Biochemist: The target is a STAS domain-containing protein from Spongiibacteraceae.

Target sequence: MIAGKILAADHQGTFVIKLVGDVRLTLCTTIDDYFDTMFCCTNFVGVVIDLSAVEGIDSTSLGLLAKLAIRAKRTYQLMPIVWCPNPDILRLLESMGFHQIFDIREALELTNEELDELAVKAADEASTRSKIIEAHRVLMNMNEKNRETFASLMSTLETC

Starting minibinder: EKYSLKKPLLKKVKNDDFNLYAFIFFYEKDGKIRTYFDIELTPKDKSFDEEKPKKEFEEYVKQ

Here is the predicted structure of the unmutated complex.
């Protein structure tokens, strides 16, 4: 399994963010900080999350993607596009209700995309723990099924 | 729950759609107790190697 990485491009406020390989919580600060810079862009038009090269993705990363979608809807009244041709990953997305917050497409043609790899941002364990808790709280707040699914994990995370 | 420097806390979440494995390791650095998290999702039909997070933690603390 390929070590996870993030590539991105900003084409005058149209963002493409590509996740590659085994996307793990070690990337959570890198992901979330890039999302913050994206939402500071005054010319934000939209965002495509390209999952076509994802081999695995954890719940922390999924929670941060959900956070992105909720911010985009709240701030810009826009629904981000997720490109996800892998049926195993698609089942994970759908199991958590991502079809409610993303325009999920199994096929998508992207043209003239040159993507730059984001440098992995080192974060201390307190910041990492905080992002893990936030990501799972976002998932839990999406729907009752997710609240039930993650309740015991959240209790453990908050007490350790 | 109280932490242990010798073994991680392990939390498993299972439903009809996936399995989730959360490992929480505790270690000492610069006179402080710190945590290392590994929280992984697997599809229902895939096995999970519980030794992999332990090896990754061991590599992490060597840095």
């Amino acid at each position: 399994m390929i070590a996870g990485k993030i590539l991105a491009a900003d084409h005058q406020g149209t963002f493409v963010i590509k996740l590659v390989g085994d996307v793990r919580l070690t990337l959570c600060t890198t992901i979330d900080d890039y999302f913050d810079t994206m939402f500071c862009c005054t010319n934000f038009v939209g965002v495509v999350i390209d999952l076509s090269a994802v081999e695995g993705i954890d719940s922390t990363s999924l929670g941060l993607l959900a956070k992105l979608a909720i911010r985009a809807k709240r701030t810009y009244q826009l629904m981000p596009i997720v490109w996800c041709p892998n049926p195993d990953i698609l089942r994970l997305l759908e199991s958590m209700g991502f079809h409610q917050i993303f325009d999920i497409r199994e096929a998508l043609e992207l043209t003239n995309e040159e993507l730059d790899e984001l440098a992995v941002k080192a974060a201390d364990e307190a910041s990492t723990r905080s992002k893990i808790i936030e990501a799972h709280r976002v998932l839990m707040n999406m729907n009752e099924k997710n609240r039930e699914t993650f309740a015991s994990l959240m209790s453990t995370l908050e007490t350790c | 729950e109280k932490y242990s420097l010798k073994k991680p806390l392990l939390k498993k979440v299972k439903n009809d759609d996936f399995n989730l494995y959360a490992f929480i390791f505790f270690y000492e650095k610069d006179g402080k107790i710190r945590t290392y998290f590994d929280i992984e999702l697997t599809p229902k039909d895939k096995s999970f190697d519980e030794e992999k997070p332990k090896k990754e933690f061991e590599e992490y603390v060597k840095q």

Structural biologist: All structures and binding effects here are computed estimates, untested by experiment.

Biochemist: What does I39V/L41H do? On the binder's third strand, I39 touches target L25, and L41 touches target D58, S59 and M96.

Structural biologist: Computed binding drops sharply, and no reliable complex emerges. Shortening one hydrophobic side chain and making another polar probably weakens the packing.

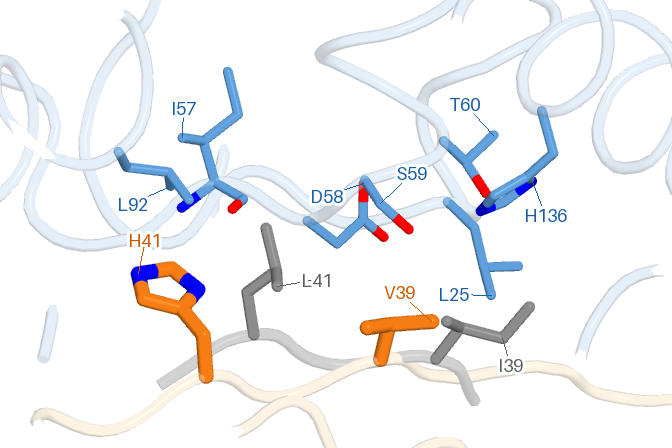
Binder mutations L41H/I39V near target L25, D58 and S59, with old side chains gray, new ones orange and target residues blue. Here and below, any dashes link polar atoms that lie close in one sampled model; the text follows the consensus of the predictions, so the two can differ.

Biochemist: And V13Q/R34N/L41Y/E56G? Besides L41's contacts, V13 meets target T149, R34 meets target E125, and E56 forms a salt bridge with target R24.

Structural biologist: By the model, it is far less likely to bind, with no dependable placement. Tyrosine may crowd position 41, and glycine cannot keep the bridge.

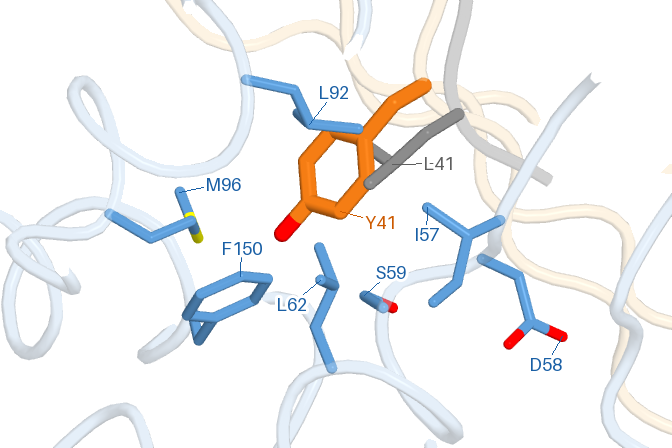
L41Y beside target D58, S59 and M96.

Biochemist: What about E40F/P43L? E40 also bridges to target R24, while P43 makes no lasting contact.

Structural biologist: The pair is predicted to be harmless, without a gain. F40 touches target R24 but loses the bridge, while L43 reaches target D88, R91 and L92. These effects may cancel, and the baseline stays.

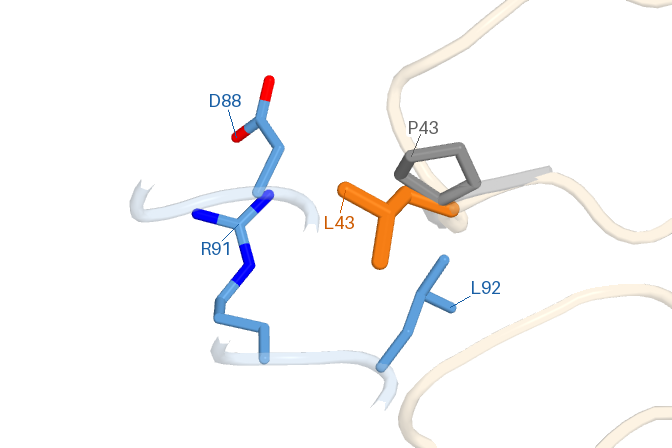
P43L beside target D88, R91 and L92.

Biochemist: Then K11V/R34K/I39F/E40N? K11, on the first strand, lies against target S152 and L153.

Structural biologist: Predicted affinity is about the same, so nothing is kept. V11 meets target L153 and T156, F39 adds target I132, H136 and L153, and N40 hydrogen-bonds to target R24. The lost salt bridge and lost packing nearby may offset these gains.

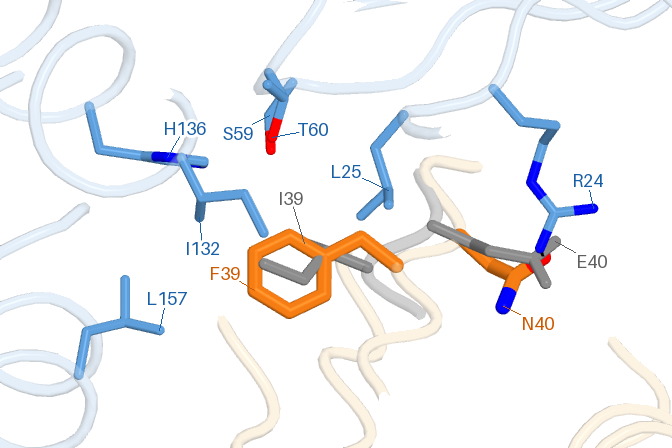
I39F/E40N near target R24, L25, I132 and H136.

Biochemist: How does N15D/I24M fare? Loop residue N15 grazes target T149, and binder I24, on the second strand, touches target C160.

Structural biologist: It is expected to reduce affinity greatly. D15 pairs with target K145, but binder D17 loses that same bridge. M24 adds target T156, while binder F37 loses target C160. The newcomers may simply displace useful contacts.

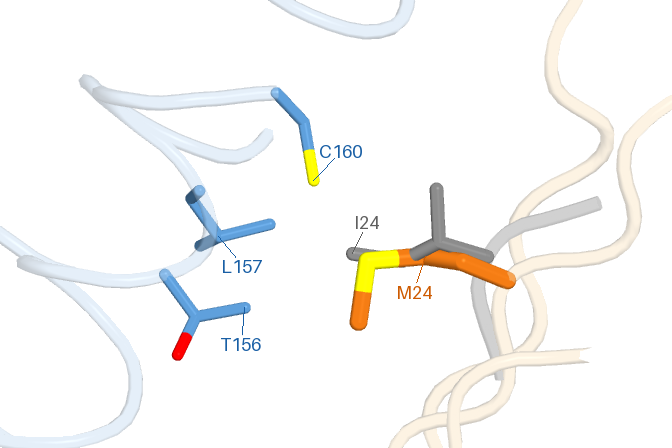
I24M near target T156 and C160.

Biochemist: What of K11V/V13I/P43L/K52R? K52, in the binder's helix, bridges to target D22 and sits near the like-charged target R24.

Structural biologist: Computed binding goes up, making this the baseline. V11 touches target L153 and T156, I13 adds target F150, and L43 meets target D88 and L92. R52 loses the bridge and stays near target R24. Broader hydrophobic contact probably helps, though no single mutation can be credited.

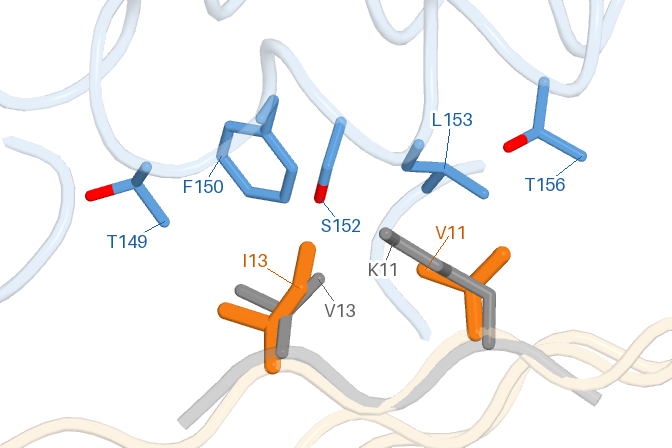
K11V/V13I against target T149, F150, L153 and T156.

Biochemist: On that baseline, what about L20F/L41F? L20 rests against target F150 and L153.

Structural biologist: Predicted affinity is much lower, and the model cannot settle on a complex. Histidine, tyrosine and phenylalanine at 41 all accompany steep losses, suggesting rings fit poorly, although none appears alone.

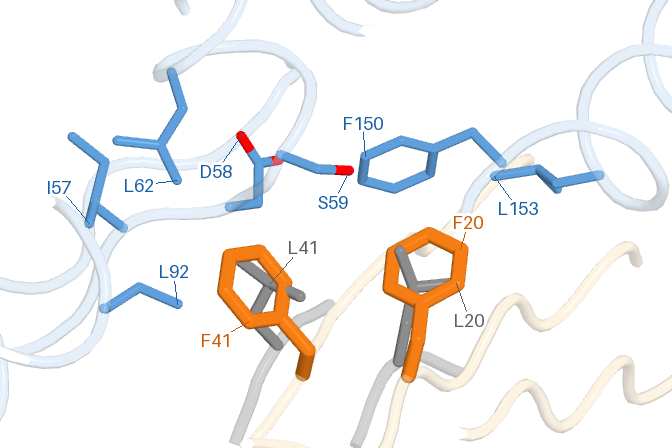
L41F/L20F near target S59, L92, F150 and L153.

Biochemist: And R34E/R52F, replacing the arginines near target E125 and R24?

Structural biologist: That is predicted to be very harmful. E34 still touches target E125, plausibly with charge repulsion. F52 makes no lasting contact, and binder E56 loses its bridge to target R24.

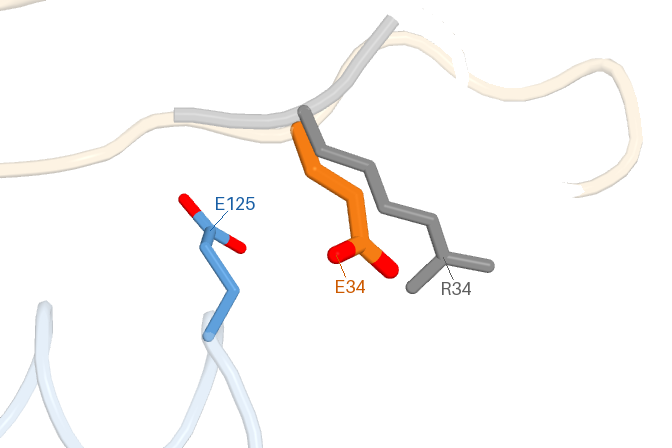
R34E beside target E125.

Biochemist: What happens with I24R/L43S, at the contacts with target C160 and with target D88 and L92?

Structural biologist: Computed binding falls steeply. The new arginine still meets target C160, but S43 only brushes target D88, R91 and L92. Both positions lose hydrophobic character, a likely cost.

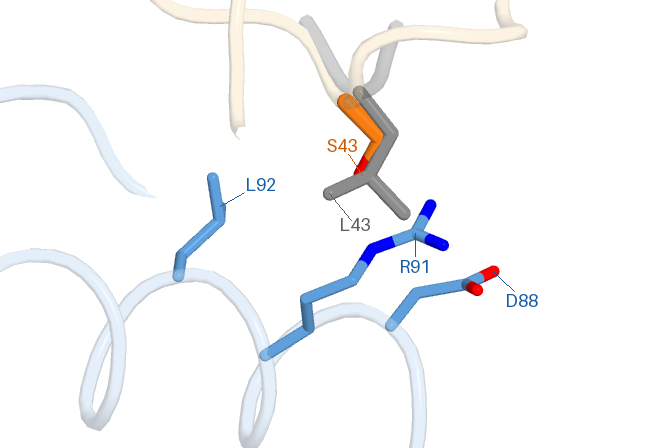
L43S near target D88, R91 and L92.

Biochemist: How about L20N/F37Q? F37, on the third strand, contacts target R129, I132, L157 and C160.

Structural biologist: This mutant is much less likely to bind, by the model, and has no trustworthy docked structure. Polar amides probably suit these largely hydrophobic patches poorly.

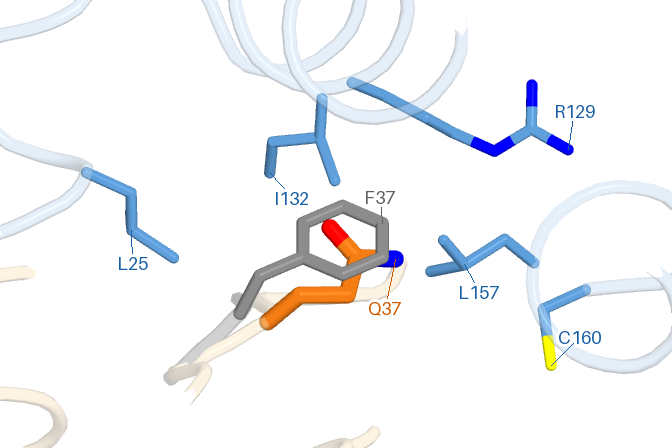
F37Q near target R129, I132 and L157.

Biochemist: And N15L/Y27R/R34K/F37M? Of the original residues, only Y27 stays clear of the target.

Structural biologist: A large reduction in affinity is expected, with the binder's placement uncertain. Methionine is hydrophobic, so the ring's shape may matter at 37, but the other mutations cloud that inference.

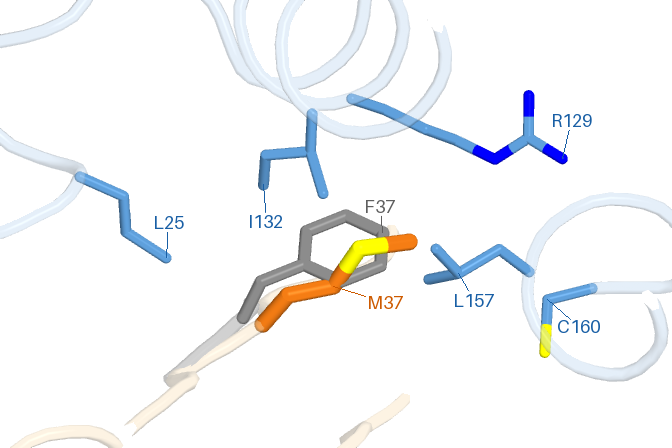
F37M near target I132, L157 and C160.

Biochemist: What does F37Y/K54Y do? F37 has those same contacts, and K54, in the helix, has no steady partner on the target.

Structural biologist: Predicted affinity is higher, and both mutations join the baseline. Y37 keeps target R129, I132 and L157, exchanging C160 for L25. Y54 makes no steady contact. The retained ring may sit better, though an indirect contribution from Y54 remains possible.

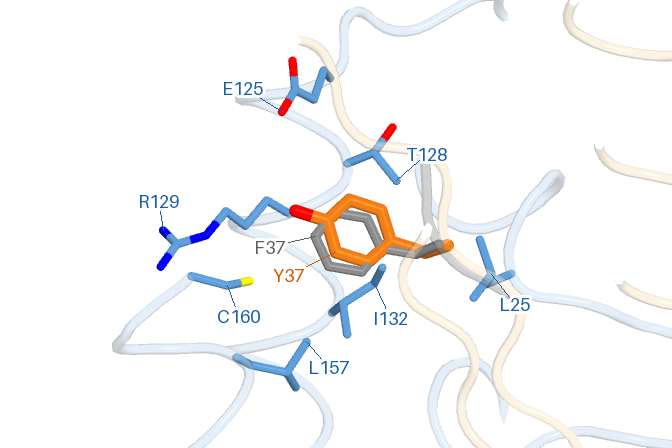
F37Y among target L25, R129, I132 and L157.

Biochemist: From there, I13L/N15H/I39Y/R52V? I13 and N15 now lie by target T149, I39 by target L25, and R52 by target R24.

Structural biologist: The set is predicted to be strongly harmful, and no credible complex forms. Burying a hydroxyl at 39 could be costly, but there are no contacts to confirm it.

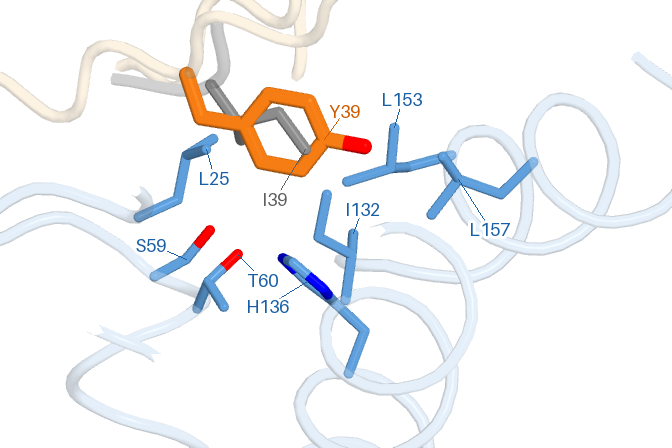
I39Y near target L25, I132 and H136.

Biochemist: What about I13Y/T35Y/D45W/E56L? T35 hydrogen-bonds to target E125 through side chain and backbone, while D45 and E56 bridge to target R91 and R24.

Structural biologist: Computed binding goes far down. Y13 still meets target T149, but Y35 keeps only the backbone bond, and W45 and L56 merely rest against the arginines. Bulk apparently cannot replace these polar interactions.

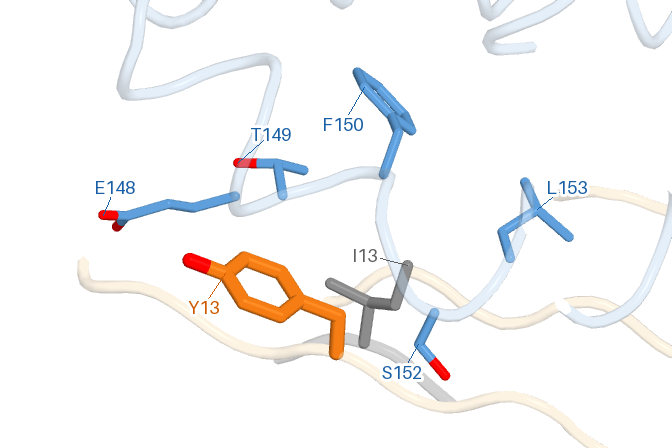
I13Y near target T149 and F150.

Biochemist: And R34H/I39L? R34 now only skims target E125, and I39 touches target L25.

Structural biologist: Predicted affinity is lower. H34 hydrogen-bonds to target E125 and L39 adds target I132, so the contacts do not explain the loss.

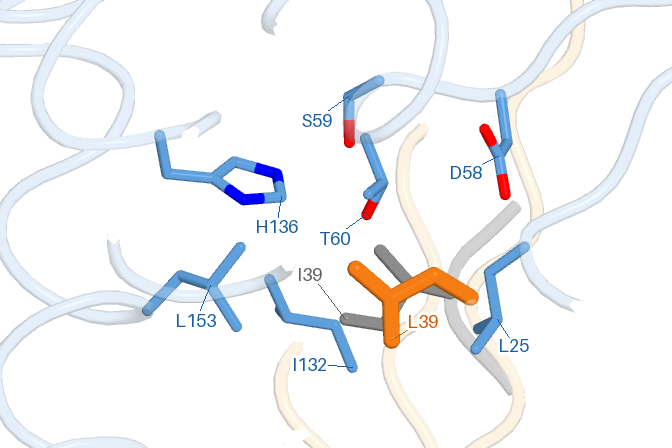
I39L near target L25 and I132.

Biochemist: How does I33T/R34I/Y37Q/I39F fare? I33 has no steady target contact, whereas Y37 spans target L25, R129, I132 and L157.

Structural biologist: The model makes it far less likely to bind. I34 touches target E125 and F39 spreads widely, but Q37 retains only target I132. Since F39 is tolerated in an earlier mutant, losing the ring at 37 is the stronger suspect.

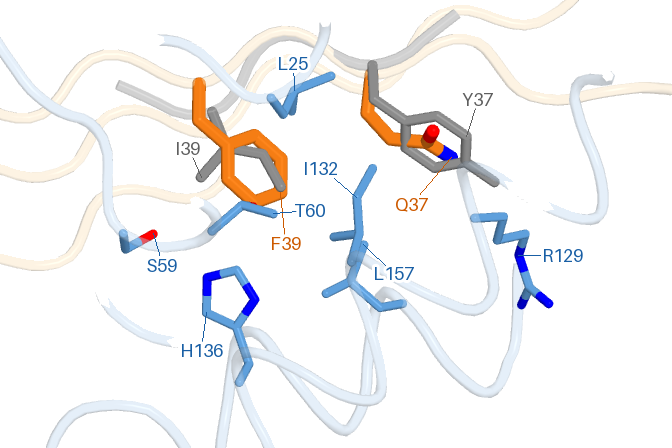
I39F/Y37Q near target L25, R129, I132 and L157.

Biochemist: What about Y3F/D38N? Y3 sits in a loop without lasting target contact, and D38 bridges to target R24.

Structural biologist: Computed binding is essentially unchanged, so the baseline stays. F3 gains no partner, and N38 only grazes target R24. That bridge may be dispensable because binder E40 and E56 also engage the arginine.

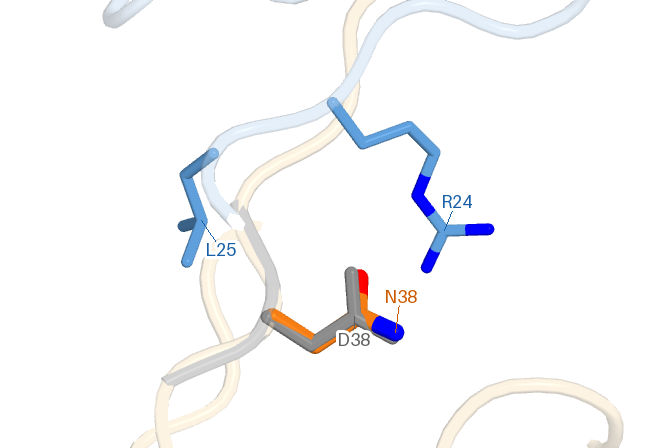
D38N beside target R24.

Biochemist: Which design comes out best overall?

Structural biologist: The one carrying K11V/V13I/F37Y/P43L/K52R/K54Y, with a confidently modelled interface and higher predicted affinity than the start.

Final sequence: EKYSLKKPLLVKIKNDDFNLYAFIFFYEKDGKIRTYYDIELTLKDKSFDEERPYKEFEEYVKQ

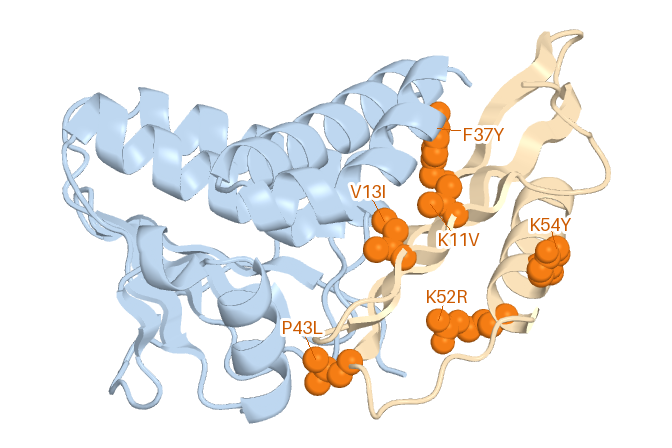
The final complex, target pale blue and binder pale orange, with side chains that differ from the start as orange spheres.

Biochemist: So what does this target want from a binder?

Structural biologist: The predictions favor a hydrophobic sheet face with side chains of the proper shape, although every mutant combines changes, so each preference is an inference. Binder position 37 wants an aromatic ring against target R129, I132 and L157. Leucine suits 41, by target S59 and M96, as well as 20, by target F150 and L153, and 43, by target L92. Branched aliphatic residues suit 11, 13, 24 and 39, while binder F18 covers target L92, M96 and T149.

Around that face, the predictions favor binder T35 bonding to target E125, and acidic residues facing target K145, R91 and R24, though the last can spare a partner. They argue against rings at 41, polar replacements at 20 or 43, losing the ring at 37, an acid beside target E125, and trading several polar interactions for bulk.